The target is a toxin from Maricaulaceae: MAEFRLSPAAITDLEGIWHDTCSDWSEQQADAYIGQLFDAFAAMAEFPLAGKAADDIRLGYRRQRCGSHVIFYRPQDFGVEIVRILHGQMLAQLHL

The starting antibody Fv, with heavy (H:) and light (L:) chains each numbered sequentially: VH: EVQLVESGGGLVQPGGSLRLSCAASGFIFGIAAMSWVRQAPGKGLEWVSVILPGGYIFYADSVKGRFTISRHNSKNTLYLQMNSLRAEDTAVYYCARITEDTAVWGQGTTVTVSS VL: DIVMTQSPSFLSASVGDRVTITCRASQGLGSDELAWYQQKPGKAPKLLIYAASNLHSGVPSRFSGSGSGTEFTLTISSLQPEDFATYYCQQMLLGQPYTFGQGTKLEIK

Predicted starting complex, target first:
Amino acid sequence: MAEFRLSPAAITDLEGIWHDTCSDWSEQQADAYIGQLFDAFAAMAEFPLAGKAADDIRLGYRRQRCGSHVIFYRPQDFGVEIVRILHGQMLAQLHL
Amino acid sequence: EVQLVESGGGLVQPGGSLRLSCAASGFIFGIAAMSWVRQAPGKGLEWVSVILPGGYIFYADSVKGRFTISRHNSKNTLYLQMNSLRAEDTAVYYCARITEDTAVWGQGTTVTVSS
Amino acid sequence: DIVMTQSPSFLSASVGDRVTITCRASQGLGSDELAWYQQKPGKAPKLLIYAASNLHSGVPSRFSGSGSGTEFTLTISSLQPEDFATYYCQQMLLGQPYTFGQGTKLEIK
């Protein structure tokens, strides 16, 4: 069965996303948005090559948008490893 | 300062139940990924469960269907409900806040499952 | 599951010795996905090294970590009497259980 696994940095990203979404919206909306991200992780595990290549950031990385965030991952034998989950605005800052 | 204090351990017969509690302070509890880790007498460390932001939960295969992790954010308390206990569940149970660059563990609470 | 295998399982050494403990992962890990812990009898584990090579705050500089991929090492450059403990490596990739090495018990002669 294809699986996803979360790096320590991705877990920290999730904590920040939940916090920010809860602050801007509500706890219910934060929970729902996190659920949307987990649904995306599961889908990516099923189809590891469906995302766009992100070799420009790190060789072998791939990326896929979900909501306001971009999920960075790498294909693995078990499925995918979720490496980072970055806001779209933060990606622009990272490339400056 | 981050502090974690476990309680609720004790002696229980096989097939019984216990609920462990972990009182947390010194960080924003509601956003934190929180774990239970156990150590059988004379054995190594075994991760049991984690609860993530949004309420997503992972369990070790050895405890799936028998243990339930939960938390009460307004009380800053993490729980582990242990049902259908077996002798191999005998261990010290630690509450842990483990991140990419830190790890804080409680003192542990002892669960003994014996006839 | 990612299996973490430590060697040696048991080590006896003298004060002042350089000791090396090895941890092998059954699958490749990113450097941020490996940690080392020290545990003394009756105590909770204590973080020594995070992200394979970063010394945790308050840990003596005689401890160091290195490695990448599937092979990682913890080194104590000059063994001290207080280093008597069991040492564990931990993989930090969640989605299956976090897993620990089986431990290395270090005795000081």

All structures and effects described here come from prediction, not measurement, and real binding may differ.

The first variant, H:F58I/L:Y98L, is predicted to bind more weakly than the starting design. The two aromatic residues only graze target F4 and I11, respectively, and their smaller replacements make no steady contact. The rings may help support the binding loops, but the effects of the two changes cannot be separated.

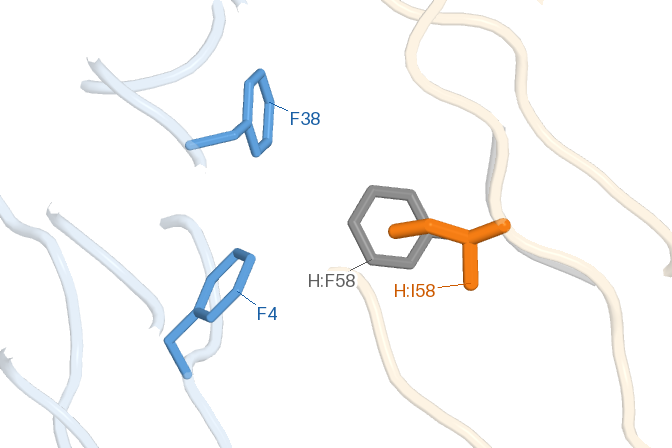
H:F58I beside target F4 and F38, with the old side chain in gray, the new one in orange and target residues in blue. Each close-up shows one of several predicted models, with close polar atoms joined by dashes; a bond that most other predictions lack is treated as absent in the text.

H:G30S is predicted to be helpful. Glycine in CDR-H1 hardly reaches target W18, whereas serine rests against it, probably giving the broad indole ring a little more surface to meet. This becomes the best design so far, despite losing a hydrogen bond from H:E100 to the backbone of target A9.

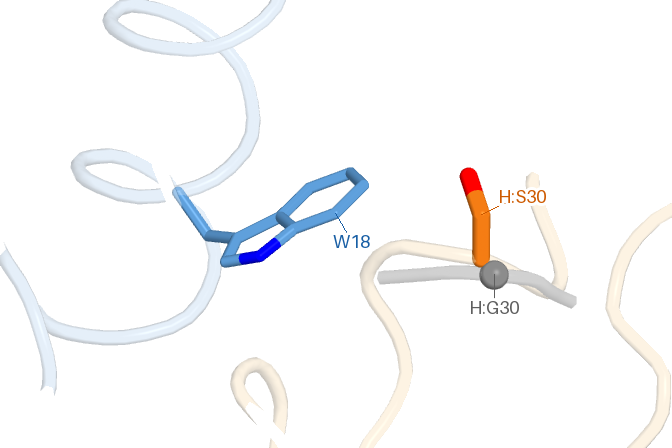
H:G30S beside target W18.

With L:L93P, computed binding goes down sharply from the best design so far. The CDR-L3 leucine lies against target R5 and E81, which proline only brushes. Proline has less reach and restricts the backbone, and either could account for the loss.

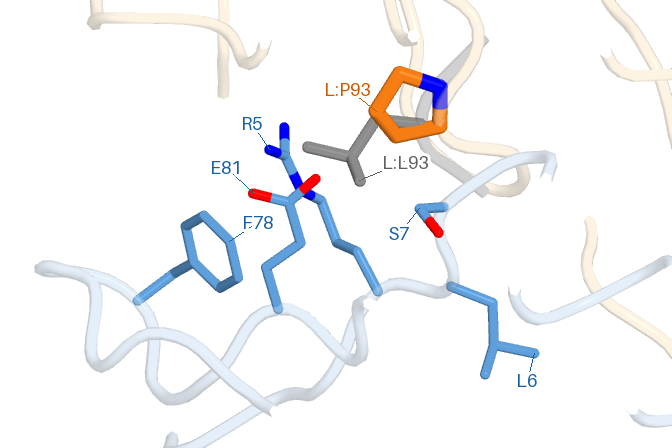
L:L93P with target R5, L6, S7, F78 and E81.

H:L52V/L:L93N is predicted to be damaging. Valine keeps the contact with target F38, while asparagine stays against target R5 and trades packing on E81 for a hydrogen bond. That bond may be a poor substitute for leucine's nonpolar surface, although the valine could also be responsible.

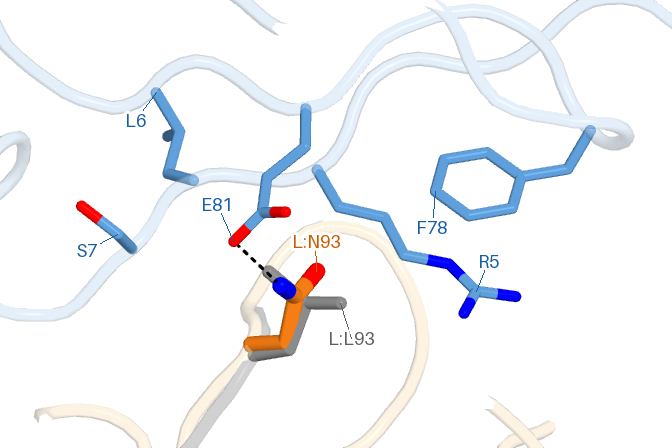
L:L93N with target R5, L6, S7, F78 and E81.

H:S30I/H:E100T is predicted to bind far more weakly. The serine and glutamate sit against target W18 and P8, respectively, but the variant cannot be placed reliably on the target, so no new contacts explain the result.

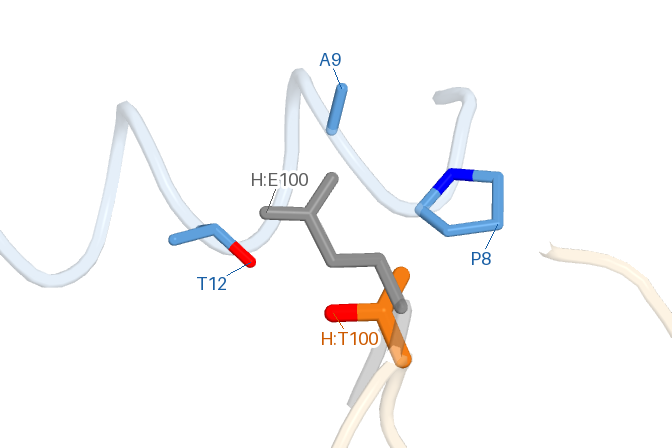
H:E100T with target P8, A9 and T12.

Computed binding goes up with H:A33T/L:G30R. Threonine keeps alanine's backbone hydrogen bond to target E15, adds another through its side chain and packs against target I11, a setting suited to its hydroxyl and methyl groups. In CDR-L1, where glycine only skims target R74, arginine lies against it, hydrogen-bonds to target Y61 and forms a salt bridge with E81, though it also nears the like charge of target R58. Either change may supply the gain, and both are carried forward.

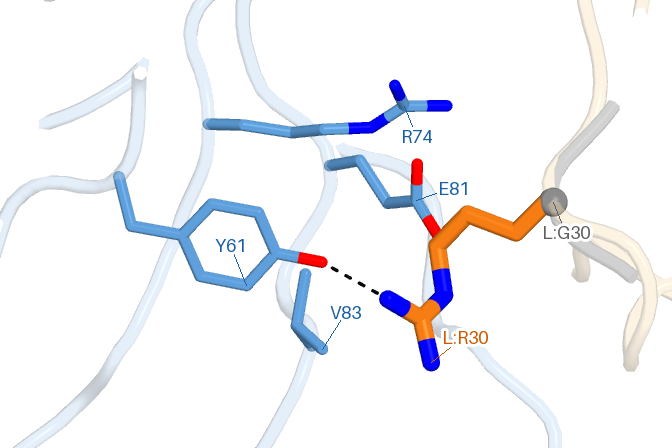
L:G30R among target Y61, R74, E81 and V83.

L:M92L is predicted to be tolerated. Methionine and leucine both cover target P8, suggesting that either nonpolar side chain can serve against this ring. With no clear gain, methionine stays.

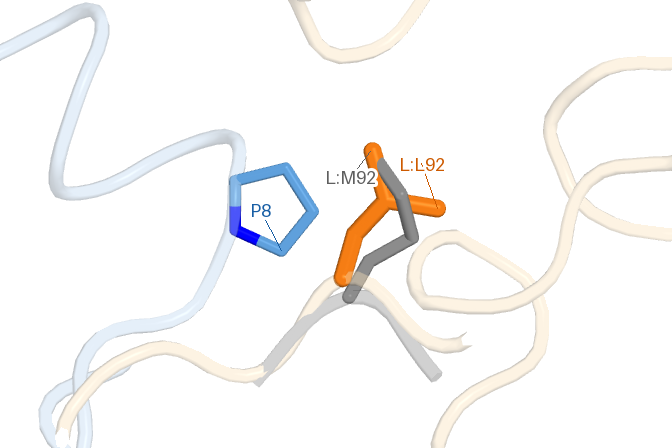
L:M92L beside target P8.

H:E100I is predicted to be harmless, but is not kept. Isoleucine in CDR-H3 preserves the packing against target P8 and A9 and gives up glutamate's hydrogen bond to T12. That bond appears dispensable, or else the more nonpolar side chain makes up for it.

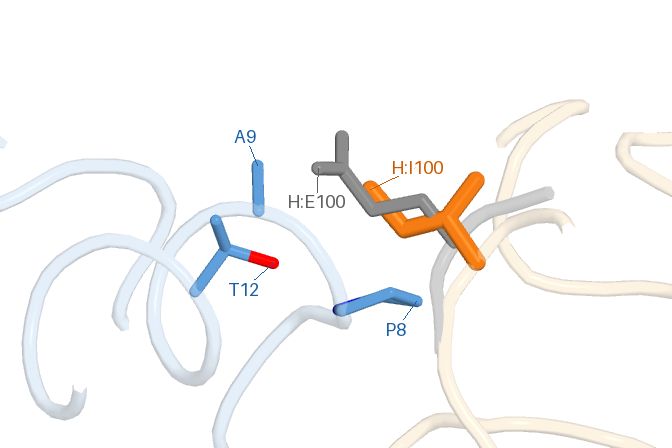
H:E100I with target P8, A9 and T12.

H:G54S is predicted to be very harmful. The CDR-H2 glycine sits just within reach of target W18, D31 and I34. Serine finds no steady contact, the antibody shifts, and H:S30 leaves target W18. The loop may need a backbone shape that glycine adopts most easily.

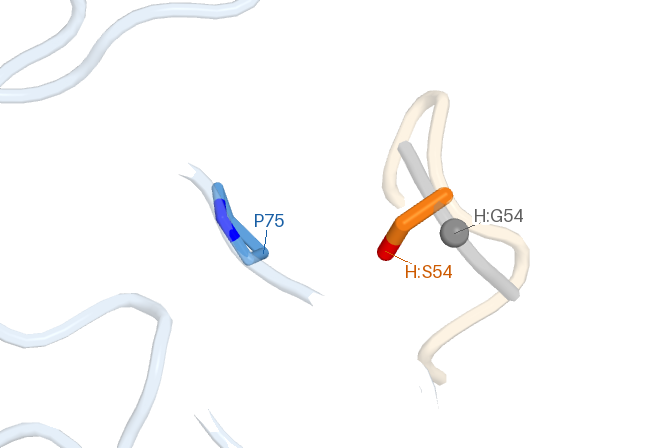
H:G54S with target P75, the old binder overlaid on the new pose.

Computed binding goes down steeply with H:Y56K. Tyrosine in CDR-H2 rests on target F38, whereas the lysine variant has no dependable predicted placement. A flexible, charged side chain is probably a poor replacement for a ring at this hydrophobic spot.

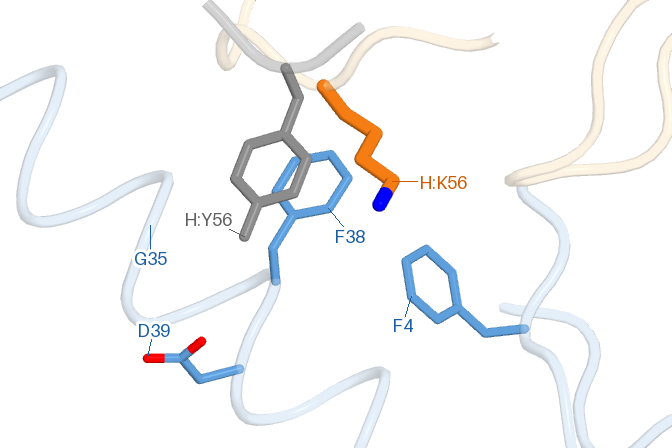
H:Y56K overlaid on the earlier design's pose, with target F4, G35, F38 and D39.

H:Y56E is predicted to bind more weakly. The antibody sits differently, with glutamate forming a salt bridge to target R5 while lying against the like-charged E3. The new ion pair apparently does not repay the loss of the original arrangement on target F38.

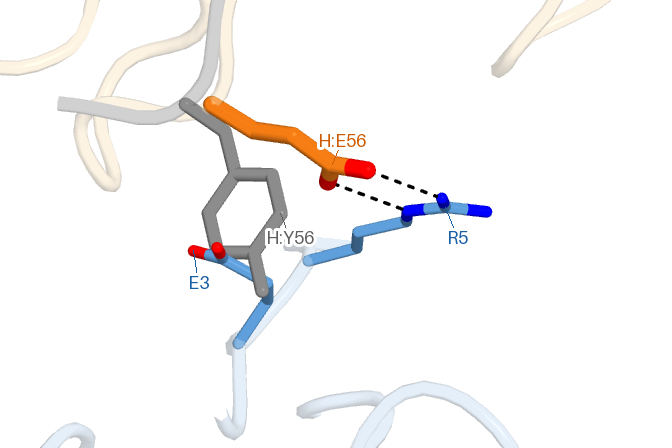
H:Y56E with target E3 and R5, the old binder overlaid on the new pose.

H:I31S is predicted to be advantageous and joins the best design so far. Serine gives up isoleucine's contact with target E15 but stays against W18 and H19. Meanwhile H:I28 reaches target H19 and H:Y56 reaches target G35, so the smaller residue may let the heavy-chain loops settle closer to the helices.

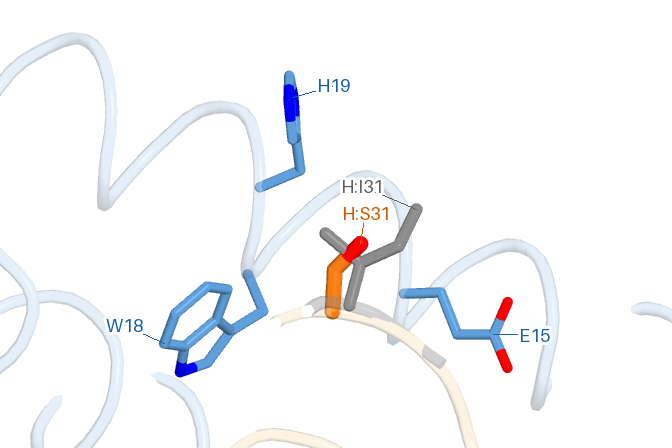
H:I31S with target E15, W18 and H19.

H:S31N/H:G54K is predicted to be highly damaging. Asparagine retains target W18 and H19 and adds packing on E15 and a hydrogen bond to its backbone. Lysine presses against target D31, I34 and G35, where glycine makes little contact, and H:I28 loses target H19. These mostly added contacts do not explain the drop, though it fits a need for glycine at H:54.

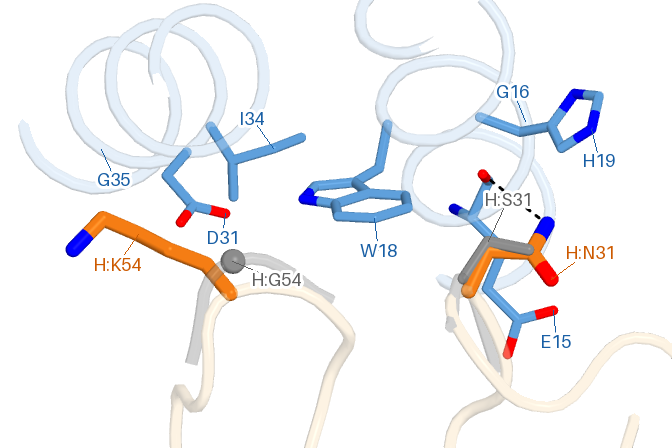
H:S31N/H:G54K with target E15, W18, H19, D31, I34 and G35.

Computed binding is essentially unchanged by L:D32S. The CDR-L1 aspartate only skirts target P8 and A9, and serine likewise skirts P8, suggesting a peripheral position. Nearby, L:R30 loses its hydrogen bond to target Y61 but also leaves the like charge of R58. Aspartate is retained.

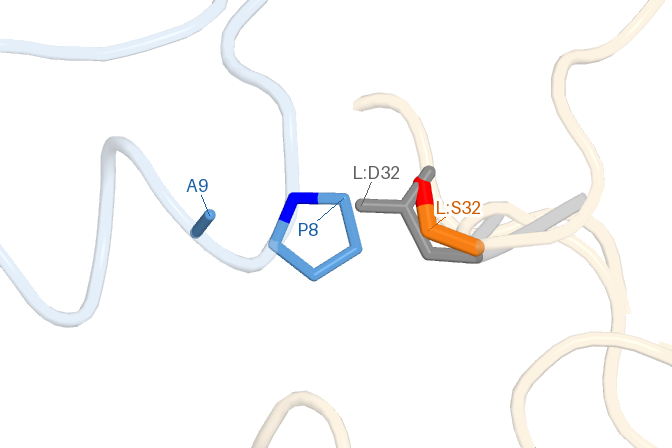
L:D32S beside target P8 and A9.

H:P53F/L:M92D is predicted to bind much more weakly. Phenylalanine extends proline's contacts with target E15 and W18 to L14 and I34, while aspartate takes methionine's place against target P8. H:S31, H:Y56 and H:E100 all give up contacts, though the light chain gains others. A bulky ring may disturb CDR-H2, or a charge may be costly against nonpolar P8; this variant cannot tell which.

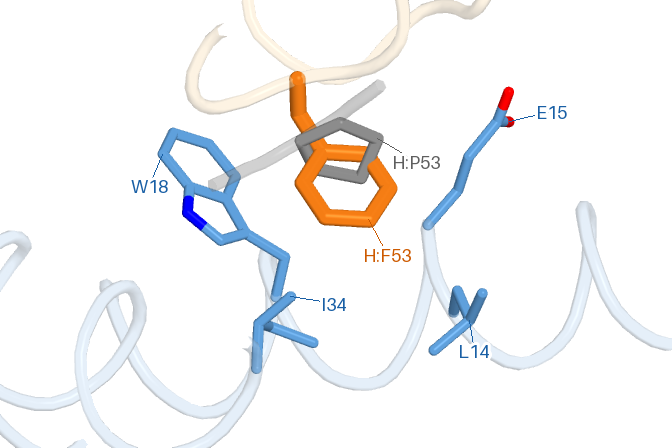
H:P53F with target L14, E15, W18 and I34.

H:L52P is predicted to be tolerated, without being adopted. Leucine at this stage only lightly touches target L6, L14 and F38. Proline packs against F38, as does H:F58 in this variant, so the loop seems able to cover the patch in more than one way.

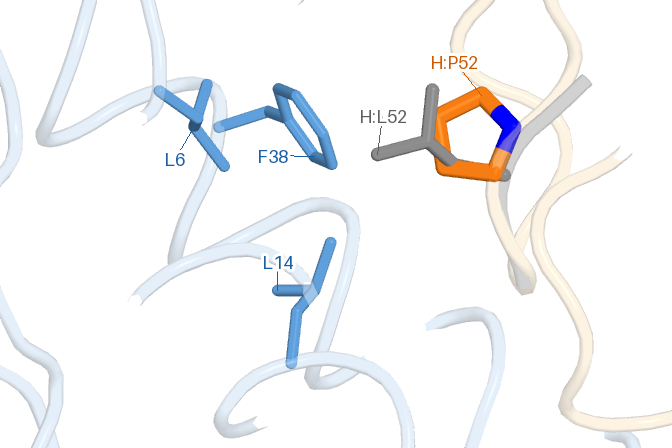
H:L52P with target L6, L14 and F38.

With H:A32Y/H:R97T, computed binding goes down. Tyrosine, like alanine, scarcely meets target E15, while threonine loses arginine's salt bridge to that residue and has no steady contact of its own. The missing charge pair is the likeliest cause, although it is not tested alone.

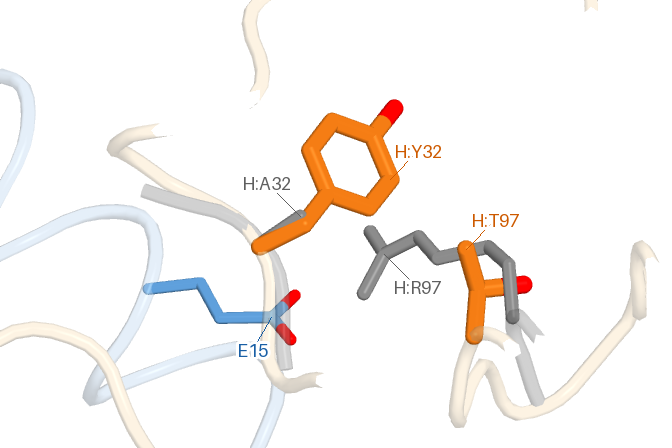
H:A32Y/H:R97T beside target E15.

H:Y56F/L:Q96Y is predicted to be harmless. Phenylalanine keeps target G35 and F38 and adds I34, suggesting that the ring matters more than the hydroxyl. In CDR-L3, glutamine's backbone hydrogen bond to target R5 gives way to a glancing contact. Neither change is kept.

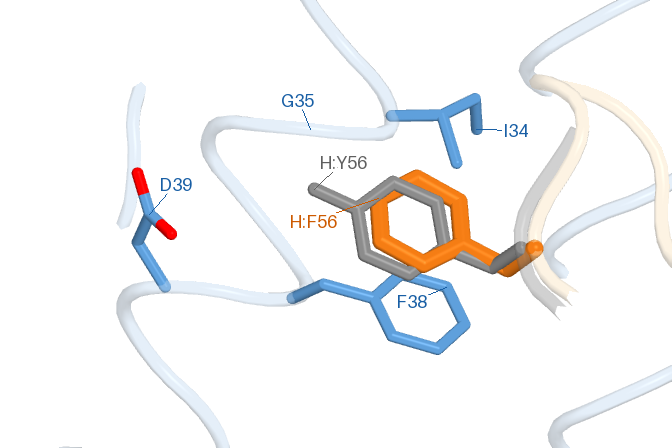
H:Y56F with target I34, G35, F38 and D39.

The best design overall carries H:G30S/H:I31S/H:A33T/L:G30R. It is predicted to bind far more tightly than the start, with a confidently modelled interface.

Its sequence: VH: EVQLVESGGGLVQPGGSLRLSCAASGFIFSSATMSWVRQAPGKGLEWVSVILPGGYIFYADSVKGRFTISRHNSKNTLYLQMNSLRAEDTAVYYCARITEDTAVWGQGTTVTVSS VL: DIVMTQSPSFLSASVGDRVTITCRASQGLRSDELAWYQQKPGKAPKLLIYAASNLHSGVPSRFSGSGSGTEFTLTISSLQPEDFATYYCQQMLLGQPYTFGQGTKLEIK

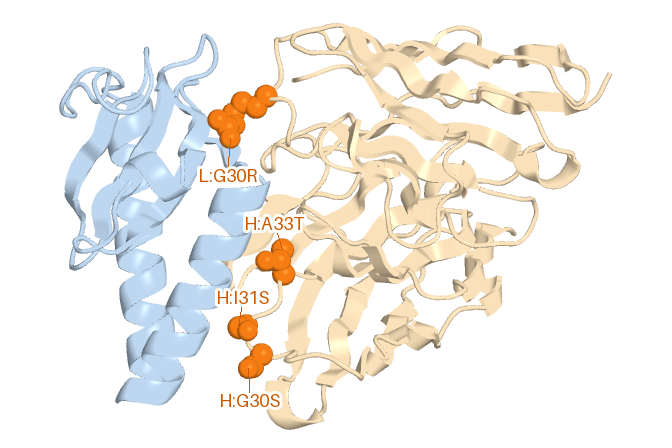
The final complex, with the target in pale blue, the binder in pale orange and side chains that differ from the start as orange spheres.

Against this target, the predictions favor small side chains along the helix bearing E15, W18 and H19: serines at H:30 and H:31, with glycine retained at H:54. They favor polar partners for target E15, supplied by H:T33 and the positive charge of H:R97, and an aromatic ring at H:56 against target F38. On the target's strands, the preferred design places leucine at L:93 against R5, L6 and E81, pairs the backbone of L:L94 with L6, and sets arginine at L:30 near Y61 and R74, though that arginine's benefit is seen only together with H:T33. Target P8 accepts methionine or leucine at L:92, and glutamate or isoleucine at H:100.

The predictions argue against charge at H:56, proline at L:93 and replacing H:G54. With less certainty, because the changes come in pairs, they also disfavor removing H:R97, adding bulk at H:53, putting a charge at L:92 and losing the rings at H:58 and L:98.